Designing a nanobody against a small secreted protein from Penicillium

The target is a small secreted protein from Penicillium, possibly a single domain of it, with this sequence: MQISQLLLATGLFASSIFAAPIANSDWTIRDMKRVCNSENTSCTWTFGIDSGSGITDCTYVVEADDASHADGGLSKCGEYSVSSGWSGQFDPTNGFTTFSVVNDETRQQIWPGYEDSQLVSGEVVKPDQSYPPTALP

The binding site spans strands, nearby loops and a short stretch of helix, mixing aromatic side chains with polar and acidic ones. The binder is a 117-residue nanobody that starts as: QVQLVESGGGLVQAGDSLRLSCAASGRTVILVYMGWFRQAPGKERERVASILNNETNIDYADSVKGRFTISRDNAKRTLYLQMNTLKPEDTAVYYCAALDEYRDVYWGQGTQVTVSS

Backbone model:
Amino acid sequence: MQISQLLLATGLFASSIFAAPIANSDWTIRDMKRVCNSENTSCTWTFGIDSGSGITDCTYVVEADDASHADGGLSKCGEYSVSSGWSGQFDPTNGFTTFSVVNDETRQQIWPGYEDSQLVSGEVVKPDQSYPPTALP
Amino acid sequence: QVQLVESGGGLVQAGDSLRLSCAASGRTVILVYMGWFRQAPGKERERVASILNNETNIDYADSVKGRFTISRDNAKRTLYLQMNTLKPEDTAVYYCAALDEYRDVYWGQGTQVTVSS
């Protein structure tokens, strides 16, 4: 095309100079909830993973003796790999569960965390938690 | 290894304010949880406040709620505790603690806060 259309093409390249991309939109863990059975041998975590490209619903089950204080195994939720670990080293009466949530395609990860006191059976944790993802090597 | 170094402690009068800082150095890992703990003579260490690496998920011990404010600056790898309206009961050694992405735990050496009546 003609000379005037070349200016439009250069405008597209100039816009990349204006902004460092917001390289990592925060991921939001939506509607986190944990329900453990009465014997505390199975805890079911339900939540949505919202990385900006839609919400992936996840059901994540930890089966163990004293399941609410146990490490969880690696499992898949859509494009994400999820695992969890509990620590009582800081306060054994109000411990802390950390998740690893990895997007296997983009190689990005977050580490959502929940204290025992935030986890009332059958109730959604509020507010939803958002984390900036980190690129994996 | 990660090292945590506290600063900002001292001797103050009841009603005064202090700001504690904790700088993380060494290996660059994600500190998924950071917190302030304190131990008074003859007592067990207790959690004062905690904050997740999103800088917004915060919890406080009831005894400090409304008086203390925890914050962190992930770019500087620094944890803070603003302590307002200090009471003699706040006298303790204050420790910085962290949990990394591999669930390894780190403690600082502590900084003394003494509040005189």

Numbering runs sequentially along each chain and follows no antibody scheme. Every structure here is a computed model, and every binding outcome a prediction, with nothing measured.

At the start, binder Y33 in CDR1 and L99 in CDR3 rest against target F90 and F96, while binder I30, V32 and E101 meet target W111. The binder's CDR2 loop, including positions 50 to 59, faces target E115, Q129 and Y131. Each mutant makes its replacements in the current lead, the best design so far, which is initially the starting design.

Problem: How does the binder fare with N54S, N57Y and E101L?

Solution: It is predicted to bind far worse and is set aside. Binder S54 keeps the hydrogen bond to the backbone of target S130, and binder L101 still meets target W111, while binder Y57 leaves target Q129 for E115 and Q118. A bulky ring may fit poorly at 57.

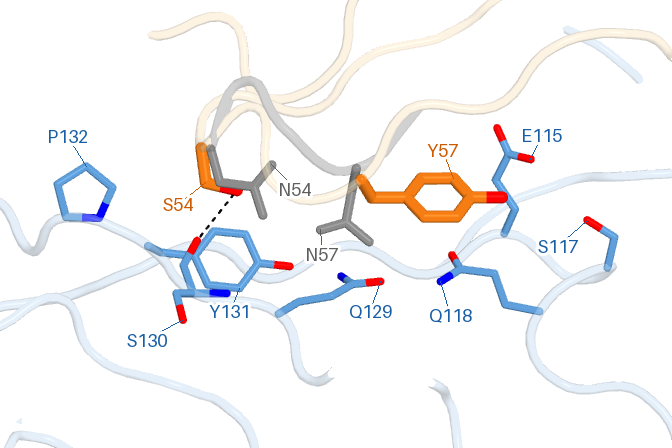
N54S and N57Y are shown with target E115, Q118, Q129 and S130, with old side chains gray, new ones orange and target residues blue. These views use one predicted model apiece and draw its polar contacts as dashes; some don't hold up in repeat predictions, and the text doesn't count them.

Problem: What do I30L in CDR1 and E101G in CDR3 do?

Solution: The mutant is far inferior by the score, so the current lead stays. Binder L30 still lies against target W111, but binder G101 hardly reaches it. Glycine has no side chain to cover the indole ring, which may explain the loss.

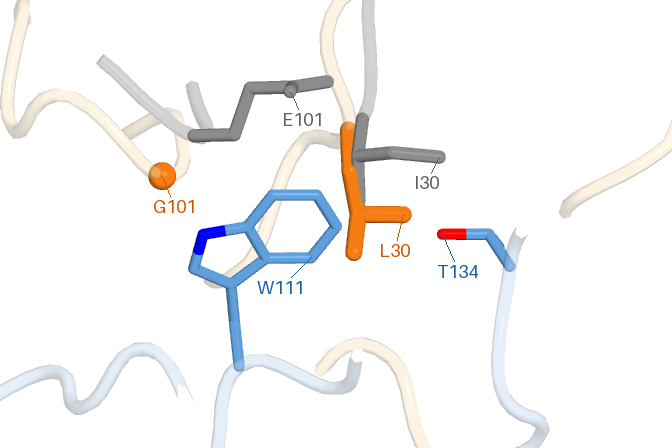
I30L and E101G appear with target W111 and T134.

Problem: What follows from Y33H, L52T and N57H?

Solution: Predicted binding is about the same, and the current lead stands. Both histidines hydrogen-bond to target E115, but the smaller binder T52 keeps target F96 while giving up G113 and Y131. Binder R47 moves its salt bridge from target E115 to D91. New polar contacts may offset lost packing.

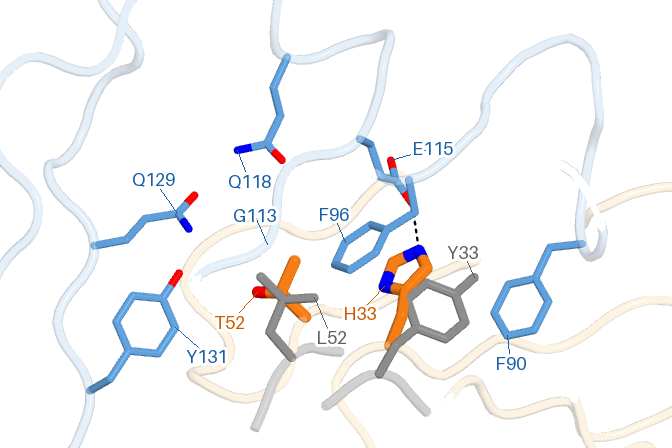
Y33H and L52T are drawn with target F96, G113, E115 and Y131.

Problem: How do V32T, N54G and A98V compare with the current lead?

Solution: The mutant is about level by the score and is not kept. Binder T32 preserves valine's contacts with target T98 and W111, and binder position 98 still only grazes target F90. Binder G54 loses the bond to the backbone of target S130, but the pose shifts and binder N53 bonds to the backbone of target W111, perhaps compensating.

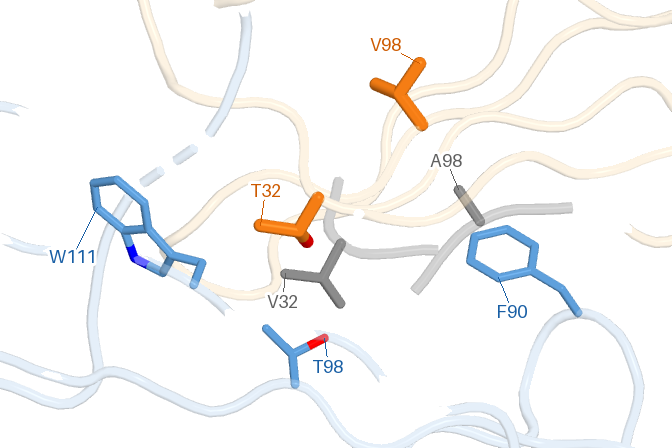
V32T and A98V appear with target F90, T98 and W111.

Problem: What happens with N54W, E101R and V105I?

Solution: Expected binding hardly changes, so the current lead remains. Binder W54 trades the bond to target S130 for contact with P132, while binder I105 stays against target Q89 and F90. Binder R101 still meets target W111 despite the reversed charge, suggesting that this contact does not need an acid.

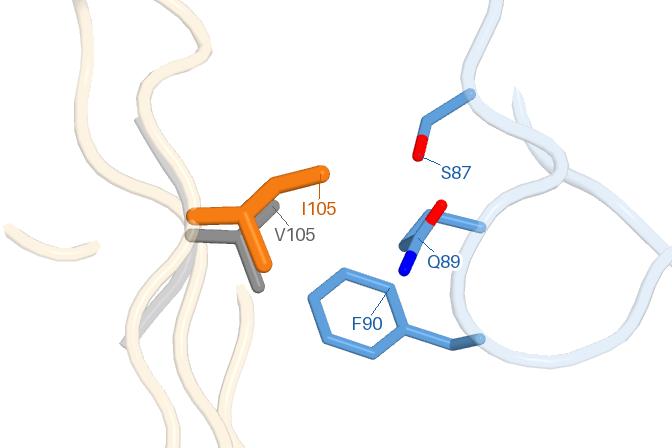
V105I is shown with target S87, Q89 and F90.

Problem: What is the effect of Y33R, L52V and L99V?

Solution: This mutant is expected to be a far weaker binder and is dropped. It has no reliable modeled placement, so its contacts are unknown. The original residues all touch target F96, and leaving none of the three large and hydrophobic may undermine that cluster.

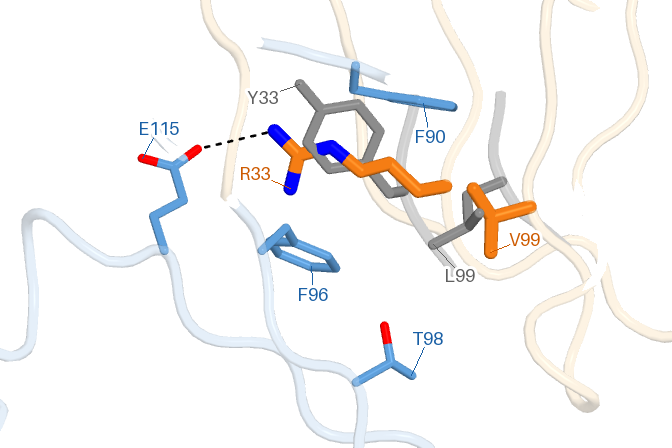
Y33R and L99V are drawn with target F90, F96, T98 and E115.

Problem: What if the same positions take Y33E, L52Y and L99A?

Solution: The mutant is predicted to bind about as well, and the current lead holds. Binder E33 keeps target F90 but loses F96 and sits near the like charge of target E115. Binder A99 retains only target F96. Binder Y52, however, hydrogen-bonds to target T98 and the W111 backbone while lying against P112, G113 and Y131. The ring at 52 may repay what the other replacements cost.

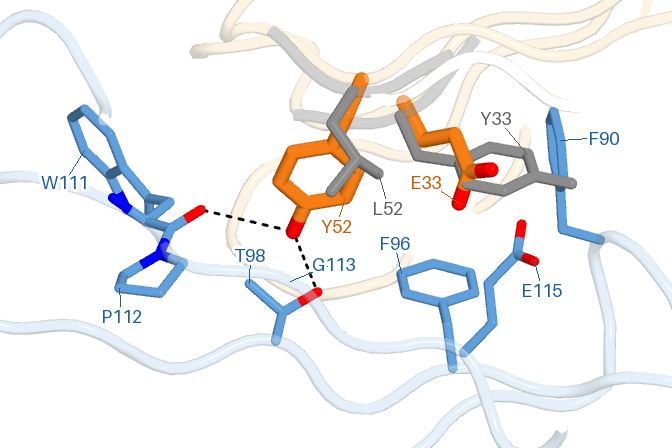
L52Y and Y33E appear with target F90, T98, W111 and E115.

Problem: Where do E101Q and V105G, both in CDR3, leave the design?

Solution: It is predicted to bind far better and becomes the current lead, carrying both replacements forward. Binder Q101 retains target W111, while binder G105 nearly gives up target Q89 and F90. In CDR2, N54 gains a hydrogen bond to target Q129, and N57 bonds to target Q118 and the G113 backbone. Binder R47 loses its salt bridge to target E115, and binder L52 leaves target F96. Removing the acid at 101 brings no gain in the earlier mutants, so glycine may be letting the binder settle differently, but neither replacement is tested alone.

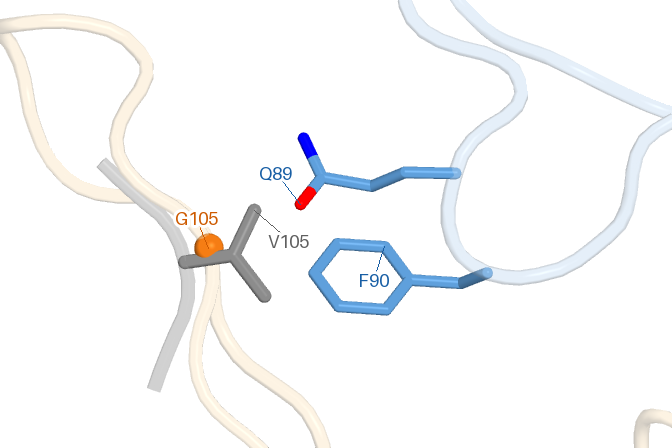
V105G is shown with target Q89 and F90.

Problem: What comes of Y33M, N57Q and A98I?

Solution: A far weaker binder is expected, and the mutant is discarded. Binder M33 still meets target F90 and F96, and binder I98, like alanine, only brushes F90. Binder Q57 loses asparagine's hydrogen bonds to target G113 and Q118. One extra methylene may carry the amide past its partners.

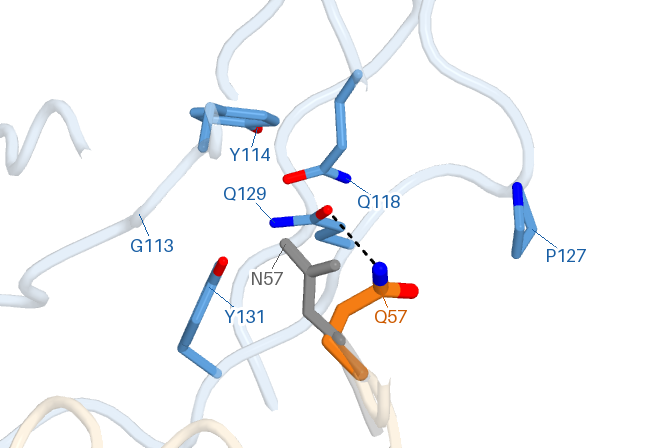
N57Q is drawn with target G113, Q118 and Q129.

Problem: How does the binder respond to Y33F and Y106H?

Solution: By the score it is essentially unchanged, so neither replacement is kept. Binder F33 covers target F90 and F96 as tyrosine does, and CDR3 position 106 stays at the fringe of target F90. The hydroxyl of binder Y33 therefore seems dispensable.

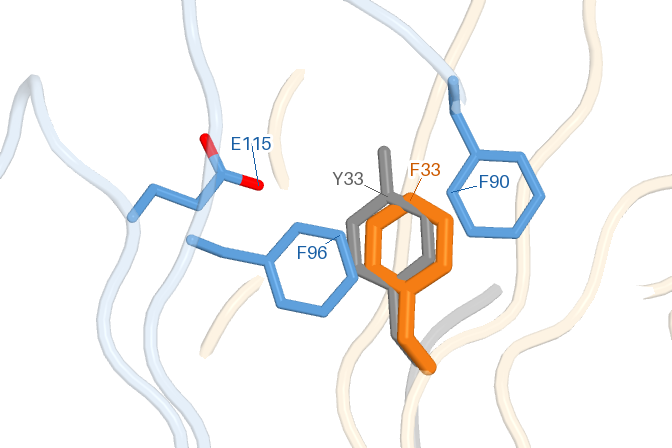
Y33F appears with target F90, F96 and E115.

Problem: What do Y33L, S50K and N57Q do together?

Solution: The mutant is predicted to bind far worse, leaving the current lead in place. Binder K50 turns serine's hydrogen bond with target E115 into a salt bridge, and binder L33 still touches target F90 and F96. Binder Q57 keeps the bond to target Q118 but again misses the G113 backbone. That loss, the missing ring at 33 or crowding by lysine may outweigh the new charge pair.

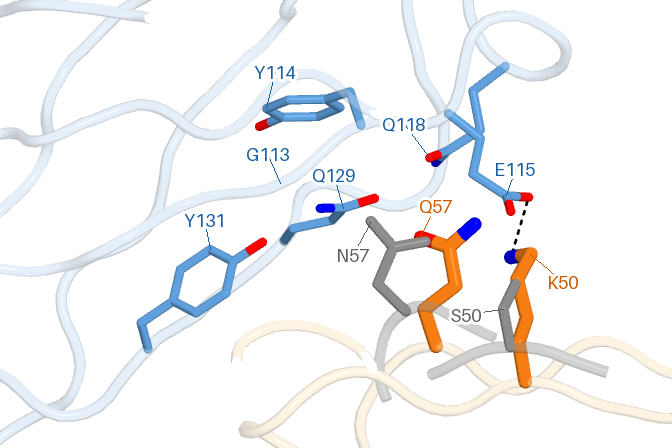
N57Q and S50K are shown with target G113, E115, Q118 and Q129.

Problem: What is the outcome of V32Y, L99F and R103K?

Solution: This combination is far inferior by the score and is dropped. Binder Y32 keeps target T98 and W111, and binder F99 adds target S87 to F90 and F96. Binder K103 forms a salt bridge to target D71 in place of arginine's contact with G85. Binder Q101, though, loses target W111. The two larger rings may push CDR3 out of position.

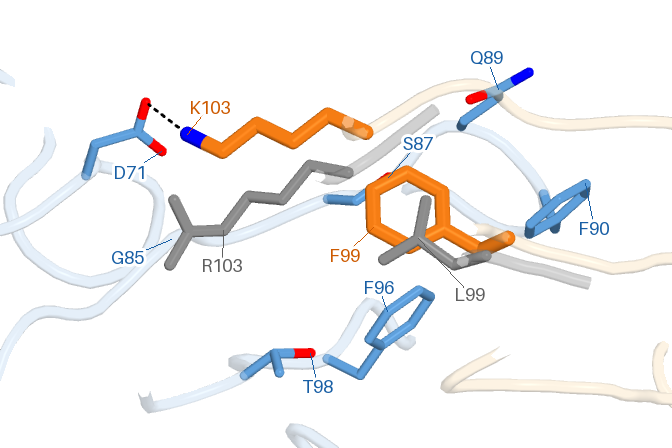
L99F and R103K are drawn with target D71, S87, F90 and F96.

Problem: How do D59N, Q101W and R103L affect the design?

Solution: It is expected to bind about equally well, and the current lead stays. Binder N59 swaps a like-charge encounter with target E115 for a hydrogen bond. Binder W101 spreads from target W111 onto S84, T98, F99 and S100, and binder L103 moves from target G85 to S87. But the pose shifts, and binder S50 and N54 lose their hydrogen bonds, which may cancel the gains.

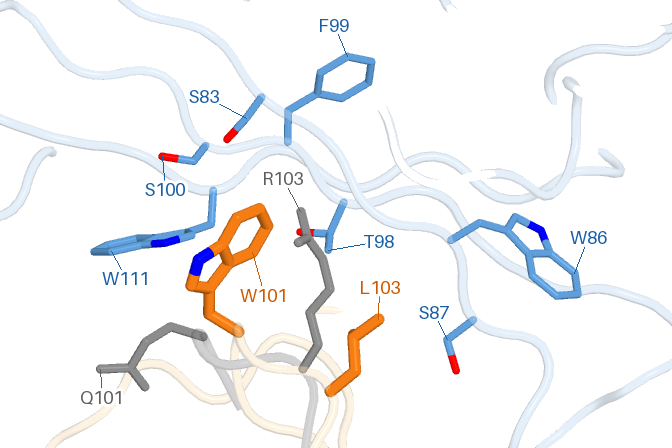
Q101W and R103L appear with target S87, T98, F99, S100 and W111.

Problem: What happens with L52F, N54D and L99E?

Solution: The mutant is superior by the score and becomes the current lead with all three replacements. Where leucine touches only target G113, binder F52 also reaches target F96, Y114 and E115. Binder E99 stays against target F90 and F96 and adds hydrogen bonds to S87 and Q89, while binder R103 bonds to the backbone of target W86. Binder D54 keeps target Y131 but loses its bonds to Q129 and S130. Broader packing at 52 and a polar tip at 99 plausibly outweigh that loss, though their shares cannot be separated.

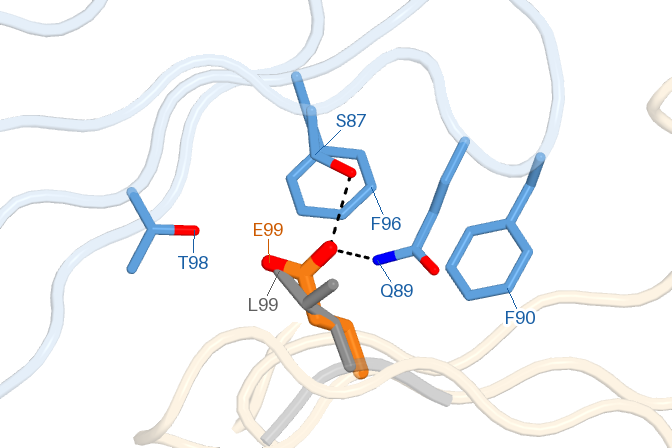
L99E is shown with target S87, Q89, F90 and F96.

Problem: What follows from Y33E, F52W and Y106L?

Solution: Binding is predicted to be far worse, and the current lead stands. The model cannot place this mutant with confidence, so no new contacts explain the result. Y33E is tolerated earlier alongside binder A99, but here it may crowd negative charge near binder E99 and target E115. Tryptophan may also be too large for the space that binder F52 fills.

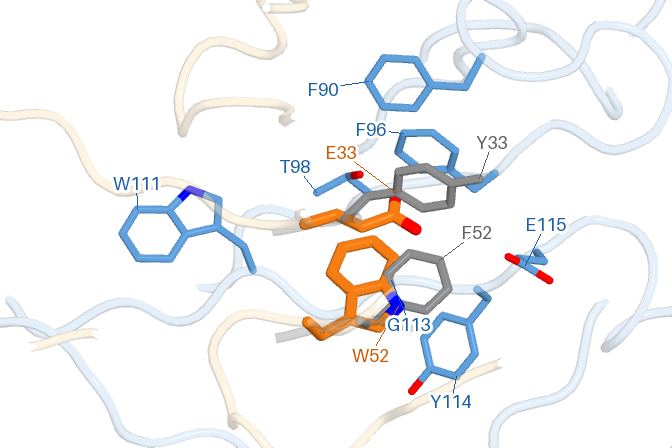
F52W and Y33E are drawn with target F90, F96, G113, Y114 and E115.

Problem: How does the binder fare with N53S, N57S and I58T, all in CDR2?

Solution: It is expected to be a stronger binder, and all three replacements pass into the current lead. Binder S57 gives up the hydrogen bonds to target G113 and Q118 and makes one to Q129. Binder S53 only skims target W111 and Y131, and binder position 58 has no lasting target contact before or after. Smaller polar side chains may let the loop sit more comfortably, but the contacts do not clearly explain the gain.

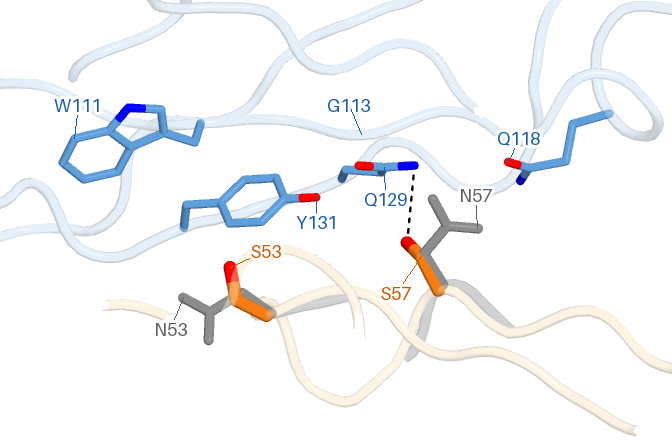
N57S and N53S appear with target G113, Q118, Q129 and Y131.

Problem: What is the effect of F52N, A98V and R103Y?

Solution: The score rates this mutant far inferior, and it is not kept. Its placement is too uncertain to read contacts from. Asparagine probably cannot match the packing of binder F52, and tyrosine cannot form the salt bridge that binder R103 makes with target D71. Either loss could contribute.

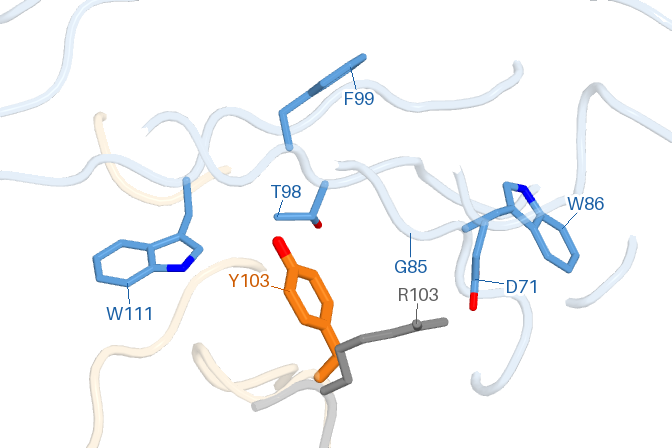
R103Y is laid onto the earlier design's pose, with target D71, G85 and W86.

The best design overall carries L52F, N53S, N54D, N57S, I58T, L99E, E101Q and V105G. It is predicted to bind far better than the starting design, and its interface is modeled with confidence. Its sequence is: QVQLVESGGGLVQAGDSLRLSCAASGRTVILVYMGWFRQAPGKERERVASIFSDETSTDYADSVKGRFTISRDNAKRTLYLQMNTLKPEDTAVYYCAAEDQYRDGYWGQGTQVTVSS

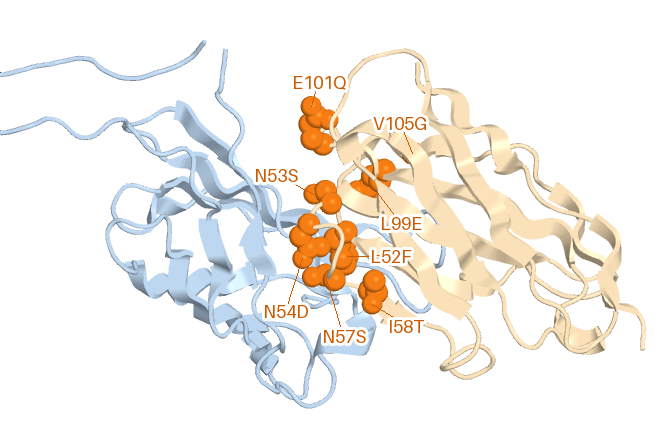
The whole final complex is shown with the target pale blue, the binder pale orange and the side chains that differ from the start as orange spheres.

Because replacements come in groups, the preferences at single positions are inferences. The predictions favor a binder that covers the target's aromatic residues and hydrogen-bonds around them. Target F90 and F96 take a ring at binder 33, either tyrosine or phenylalanine, with binder F37, A97 and W107 also surrounding F90. Glutamate at binder 99 covers the same patch while reaching target S87 and Q89, and phenylalanine at binder 52 spans target F96 and G113 to E115. Target W111 is met by binder I30, V32 and Q101.

Around this core, the predictions favor serines at binder 50 and 57, facing target E115 and Q129, arginine at binder 103 facing target D71, and glycine at binder 105. They disfavor mutants with glutamine or tyrosine at binder 57, those that pull binder 101 away from target W111, and those that leave binder 33, 52 and 99 all without a large hydrophobic side chain. Pairing acids at binder 33 and 99 also looks risky, and an added salt bridge or a larger side chain does not by itself ensure better predicted binding.